The target, a PAS domain-containing protein from an Anaerolineales bacterium, had the sequence: MDKNKITLQDYAFFNRLLEGCQIVSRDFRYLFLNEVILEHGKRPWEELLGKTMMEVYPGIENTEMFAKLKEVMETGMPERMLNHFTYPDGSEAWFDLNILPWPDGALILSLDISAQKRLEQIEGTQR

The starting design, a helical minibinder of 65 residues, had the sequence: DEEDEMTKGVSPEFKKYLAKSMKKFFKKNLSDFSDEDFKLLEDFLKKGKFQKAMGLISFLLRLQQ

Modelled complex:
């Protein structure tokens, strides 16, 4: 792998990655969100940037994801988890999260795997 | 050339903080990549292209896996 040849043109090609990207502070405030993560959360950036996760999603502090997020910030060790999210309207989604330490916070990379999970649930009952 | 739409309304102080944190993350976690890659990050950040800067970071992280 040639790590020395990433150019502006290569970046333009990969700007279309499907991963949601968010950065949260040590106080759990949203510092950065890309377009993909806004689609995952079904919220515009104006409702998120600068607010805490708890302000946006009351009760999120009691989830496994939040516990992993705190653990990453405390230990500095990356974590990966499967996160099952239920939206206020009752619809559901599954996200494959990669949680990494960030200076004074954490980076959360999110891939929507809901279609794969629905397929696995159907096939899991027969195999 | 254009500044990211999603950061247009945020303060210059916040943008400076975010740029600093992205560069610090690169130096700590992506140091095996070339000085040219870091310069590309700096160029995006100087131009206010934070979405492209984060895209570069996420892409390089995938190359390390």

The site centred on target strands bearing C21, I23, F32, W102 and L107, with a helical stretch around Y11 and another patch at W45 and L49. All binding outcomes were predicted from computed complexes, and neither structures nor affinities were measured. Below, substituted residues belong to the binder and the residues they contact to the target.

The first step combined G9K, at a helix 1 glycine without stable contacts, and F59S, at a helix 4 phenylalanine resting on target F14. The mutations were predicted to boost affinity greatly, and the variant became the running best. K9 lay against W45, while S59 hydrogen-bonded to N15 and the backbone of Y11. Lysine's long chain may have covered the indole while serine suited its polar neighbours, although neither was tested alone.

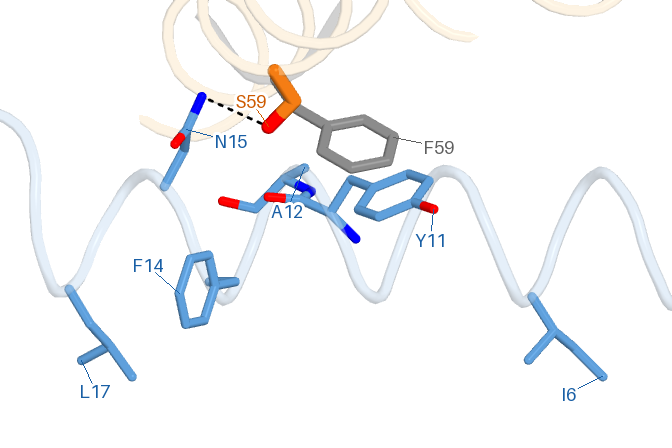
F59S is shown near target Y11, F14 and N15, with the old side chain gray, the new one orange and target residues blue. Throughout, dashed lines are the polar contacts of just the one model drawn; only those that persist from model to model count as bonds in the text.

L56Y and L63R next replaced helix 4 leucines that grazed A12 and leaned on Y11, respectively. The variant was expected to bind far worse and was discarded. Neither new side chain held a contact, suggesting that hydrophobic cover of the target helix was lost without compensation.

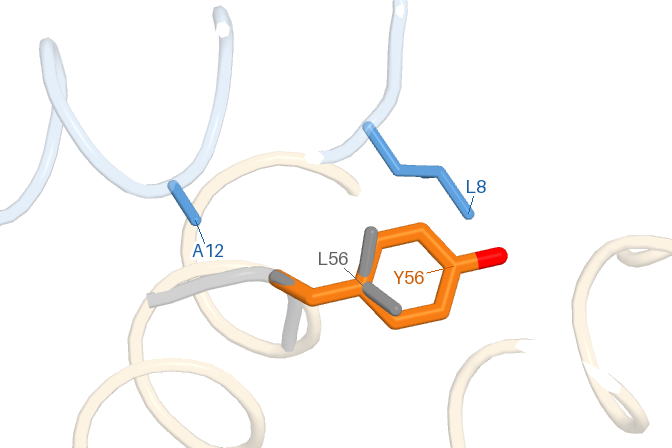
L56Y is shown with target L8 and A12.

The third step paired V10Y, at a loop valine just reaching L49, with M54I, at a helix 4 methionine contacting C21, F32, W102 and L107. The pair seemed to enhance predicted affinity and was carried forward. In a shifted pose, Y10 met F32, W45 and L49 and hydrogen-bonded to W45 and the L33 backbone. I54 gained E19 but lost W102 and L107, so the tyrosine may have offset isoleucine's shorter reach.

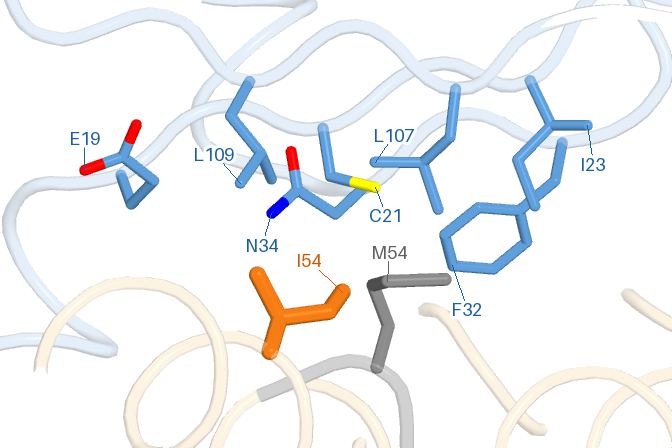
M54I is shown with target E19, C21, F32 and L107.

F33Y then altered a loop residue without stable contacts, while I54M reverted the isoleucine lying against E19, C21 and F32. The variant was predicted to bind more favorably than the running best and replaced it. The pose shifted again, and M54 reached C21, I23, F32, W102 and L107. Because Y33 still held no contact, the flexible methionine's fit to this hydrophobic surface was the likelier cause.

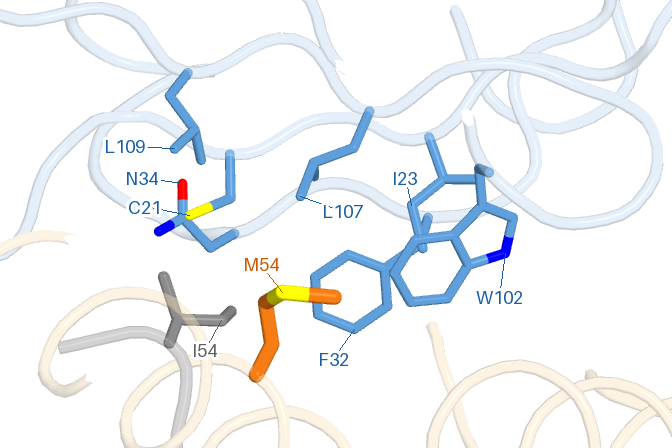
I54M is shown with target C21, I23, F32, W102 and L107.

Y17N changed a helix 2 tyrosine that brushed P103 and D104, and Q51I a helix 4 glutamine that contacted F32 and N34 and hydrogen-bonded to the L33 backbone. When both were introduced, predicted binding declined sharply, and they were dropped. N17 held no contact, and I51 kept its packing in a shifted pose. Isoleucine's side chain cannot form that hydrogen bond, which plausibly contributed.

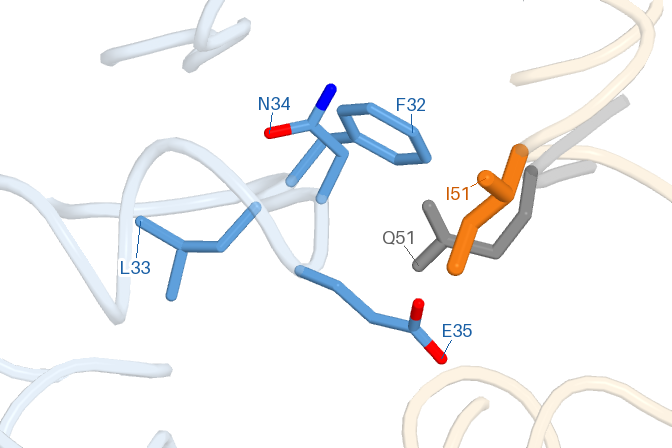
Q51I is shown with target F32, L33 and N34.

M54W enlarged the methionine lying across the target strands, and L63N replaced a leucine by now without stable contacts. The mutations severely compromised computed affinity and were rejected. W54 gained L109 but lost I23 and W102, while N63 found no partner. The rigid indole may have fitted poorly, shifting the pose.

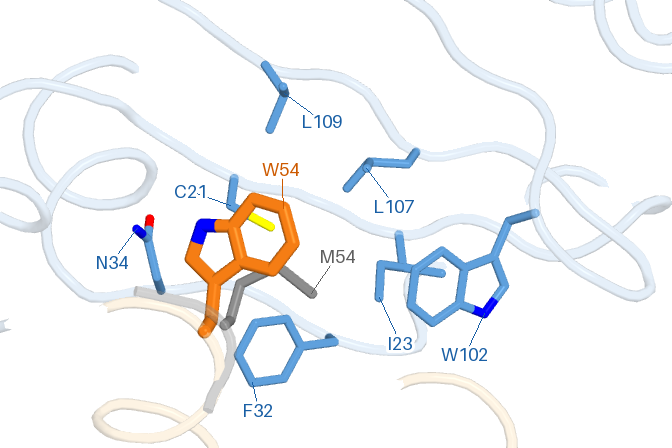
M54W is shown with target I23, F32, W102 and L109.

The seventh step joined K9Y, at the lysine on W45, with F25L, at a helix 2 phenylalanine against W102 and L107. The variant was predicted to bind much worse and was set aside. Both residues kept their partners, but binder K24 lost P103 and binder M54 lost I23. Packing may have loosened, though the contacts explained little of so large a decline.

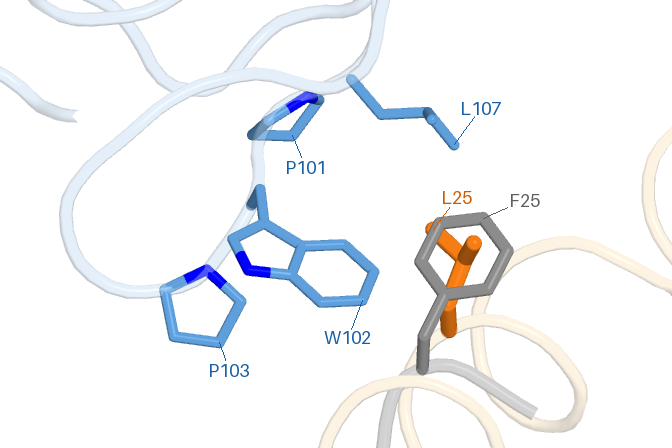
F25L is shown with target W102, P103 and L107.

Y17F removed the hydroxyl from the tyrosine near P103 and D104, and F50I replaced a helix 4 ring that skimmed F32. The pair appeared to diminish modelled affinity greatly and was not kept. F17 grazed L31 and I50 settled against F32, but the pose shifted and binder Y10 lost a hydrogen bond to the L31 backbone, a possible source of the penalty.

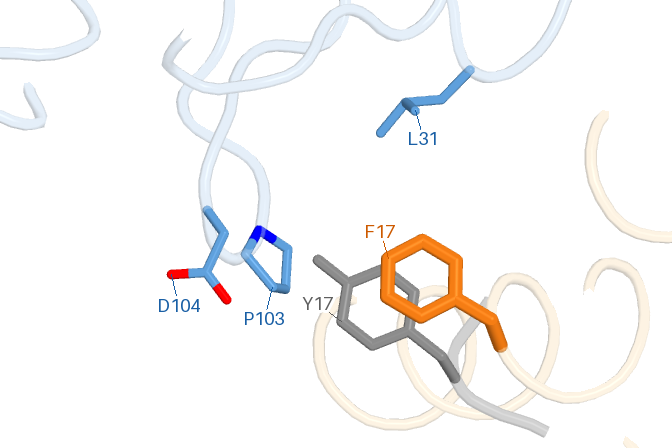
Y17F is shown with target L31, P103 and D104.

K24Q and F25W altered helix 2 neighbours, the first resting on P103 and the second on W102 and L107. The variant was computed to bind far less favorably than the running best, which was retained. W25 added L100 and a hydrogen bond to the P101 backbone, whereas Q24 scarcely reached P103 and binder S21 lost it. Weaker packing around that proline may have outweighed the additions.

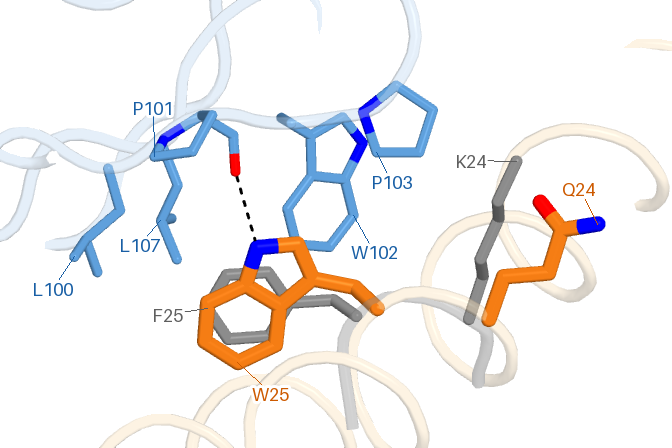
F25W and K24Q are shown with target L100, P101, W102 and P103.

L40F replaced a helix 3 leucine against Y11, and L61F a helix 4 leucine lightly touching L100, L107 and L109. With both introduced, predicted binding declined, and neither was kept. F61 engaged L100 and L109, but F40 only grazed L8, so losing Y11 perhaps cost more than the strand contacts returned.

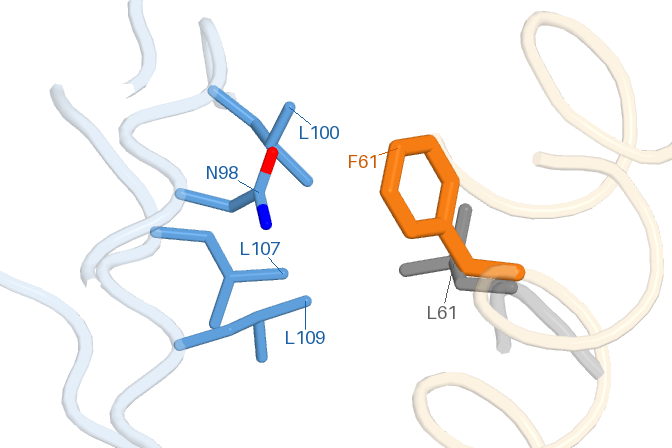
L61F is shown with target L100, L107 and L109.

L61I revisited that lightly engaged leucine, together with L63Y at the unengaged one. The mutations essentially spared predicted affinity, and the running best stood. I61 met L109 and Y63 met Y11, but binder L40 and L56 both lost Y11, suggesting an even exchange.

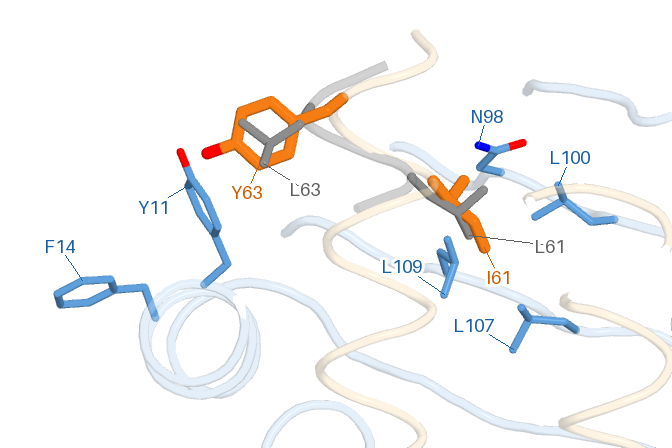
L61I and L63Y are shown with target Y11 and L109.

D37V removed a helix 3 aspartate hydrogen-bonded to Y11, and Q51N shortened the glutamine at F32, L33 and N34. The variant was expected to bind about equally and was not adopted. V37 lay against Y11 and N51 kept only F32. Both hydrogen bonds thus appeared dispensable here, perhaps because binder L40 and L61 gained packing against L8 and L100.

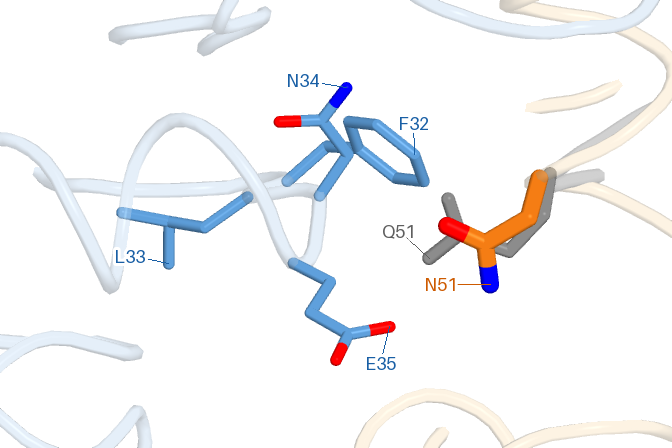
Q51N is shown with target F32, L33 and N34.

Y10L replaced the loop tyrosine that touched L49 and hydrogen-bonded to the L31 backbone, and F50E the ring beside F32. The pair seemed to diminish predicted affinity severely and was discarded. No reliable pose emerged, so contacts could not explain the result, although losing a hydrogen bond while placing a charge near a hydrophobic surface could be costly.

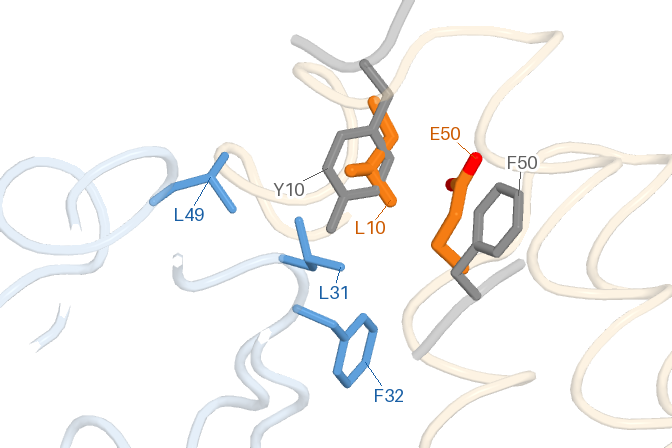
Y10L and F50E are laid onto the earlier pose beside target L31, F32 and L49.

K24E reversed the charge of the lysine on P103, and R62K exchanged a helix 4 arginine that brushed L17 and E19. In simulations, the variant was predicted to bind far less favorably than the running best, and it was rejected. It adopted a different pose in which neither new residue held a contact. Glutamate may have been repelled by nearby target D104.

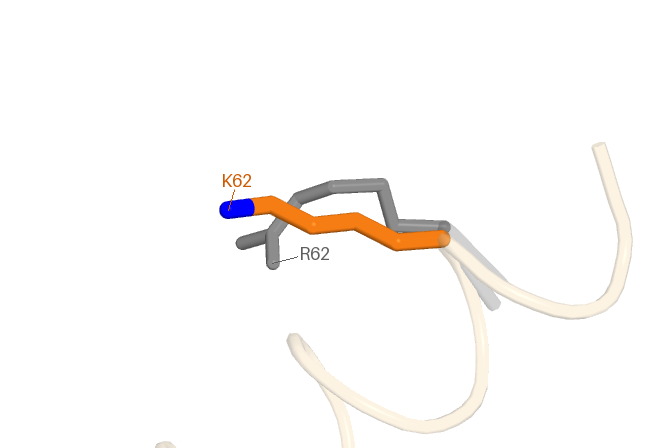
R62K is shown with the old binder laid onto the new pose and no target residue close enough to draw.

M6P replaced a helix 1 methionine spanning F32, L33, W45 and L49, and L60V a helix 4 leucine grazing Y11. When these entered the running best, computed binding fell steeply, so they were dropped. In a shifted pose, P6 touched only E35 and W45, and V60 met L8. Proline probably lacked the necessary reach and may have disturbed the helix.

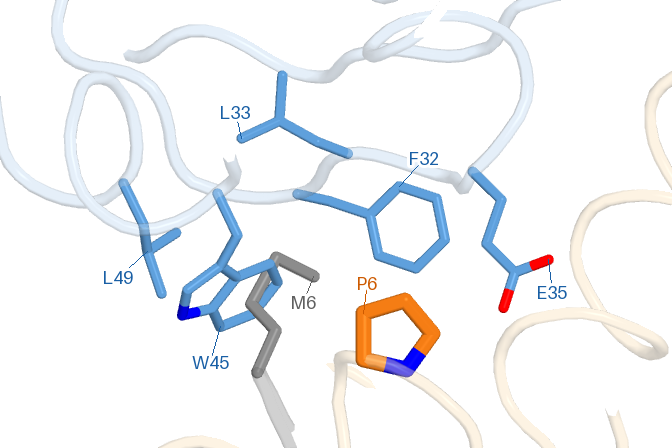
M6P is shown with target F32, E35, W45 and L49.

In helix 2, F14Y altered the ring on L31, and S21N the serine against W102 and P103. The mutations strongly compromised predicted affinity and were not retained. Y14 hydrogen-bonded to the L31 backbone and N21 kept both partners, leaving no clear local explanation. The cost may have arisen elsewhere, as binder M6 lost F32 and binder L40 and L56 lost Y11.

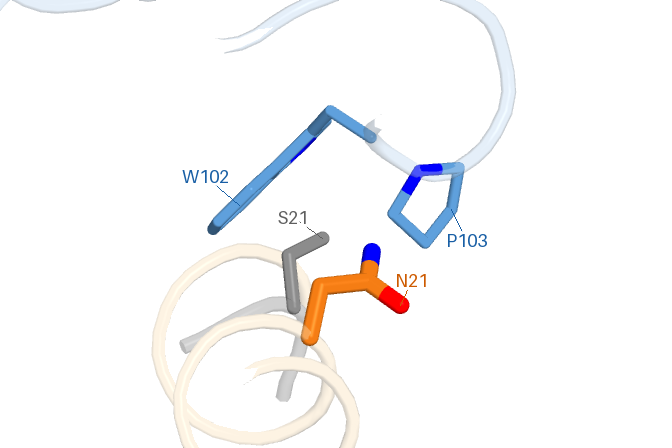
S21N is shown with target W102 and P103.

M6L returned to the methionine spanning F32, L33, W45 and L49, while L61D charged a position bordering L100, L107 and L109. The variant was predicted to bind far worse and was discarded. The pose shifted, with L6 reaching only E35 and W45, as proline had. D61 hydrogen-bonded to N98, probably poor compensation for a carboxylate near leucines.

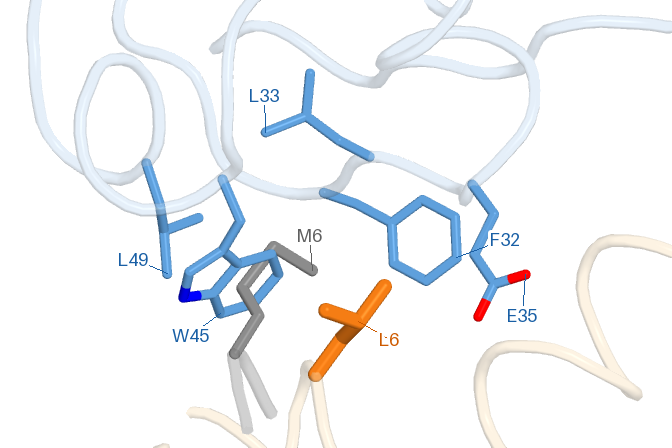
M6L is shown with target F32, E35, W45 and L49.

F50Y added a hydroxyl to the ring skimming F32, and L56N replaced a leucine that now rested on Y11. The pair appeared to diminish computed affinity greatly and was set aside. The binder could not be placed reliably, so added polarity at hydrophobic contacts remained only a tentative explanation.

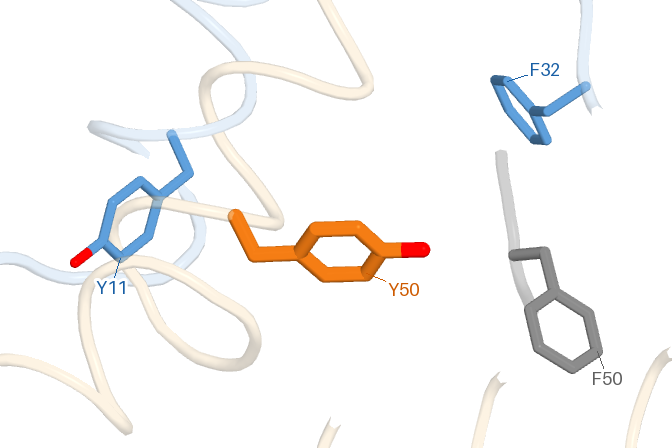
F50Y is laid onto the earlier pose with target Y11 and F32.

M22L changed a helix 2 methionine on W102, and F25G removed the ring against W102 and L107. The variant was expected to bind far less favorably than the running best and was rejected. L22 kept W102, but G25 scarcely reached W102 or P103, and the pose shifted. New hydrogen bonds from binder S21 apparently could not offset the lost aromatic packing and glycine's weak helix propensity.

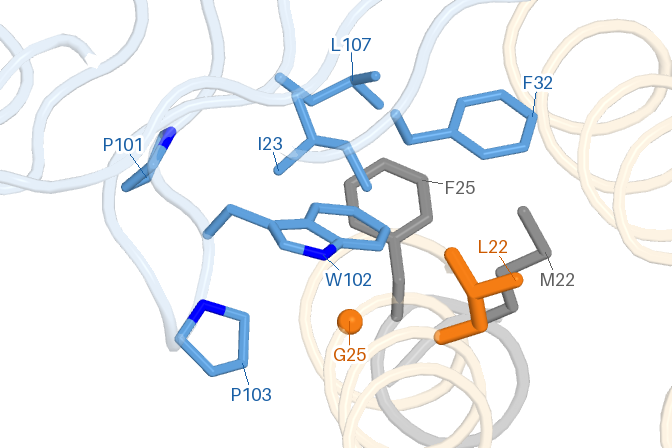
F25G and M22L are shown with target F32, W102, P103 and L107.

The best design overall came from the fourth step and carried G9K, V10Y, F33Y and F59S, with M54 restored. Its modelled interface was confident, and it was predicted to bind far better than the start.

Its sequence was: DEEDEMTKKYSPEFKKYLAKSMKKFFKKNLSDYSDEDFKLLEDFLKKGKFQKAMGLISSLLRLQQ

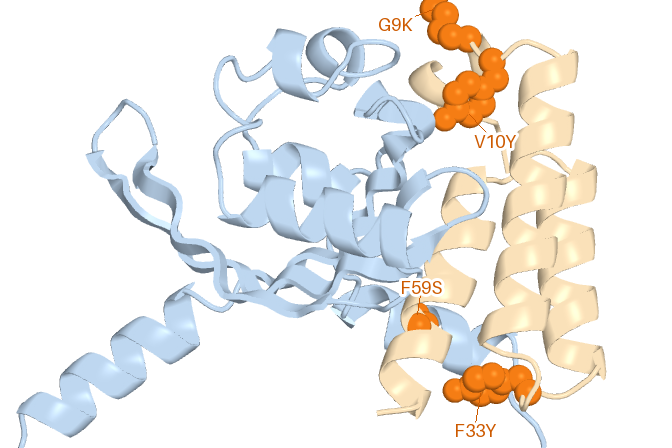
The final complex is shown with the target pale blue, the binder pale orange and side chains differing from the start as orange spheres.

Since substitutions came in pairs, preferences at single positions remained inferences. The predictions favored flexible methionines at binder position 54, across the hydrophobic strands, and position 6, among target F32, L33, W45 and L49. Nearby they favored lysine at 9 against W45 and a hydrogen-bonding tyrosine at 10. Target W102 and P103 were best served by binder S21, M22, K24 and F25, with phenylalanine preferred to both smaller and larger residues. Around target Y11, the favored design had leucines at 40 and 56 and a small polar residue at 59, while valine at 37 with asparagine at 51 was tolerated. The predictions disfavored variants with branching or bulk at 54, shorter reach at 6, acidic residues at 24, 50 or 61, or replacements of binder Y17 or F50, and they did not reward new hydrogen bonds that came at the expense of packing around target P103 or Y11.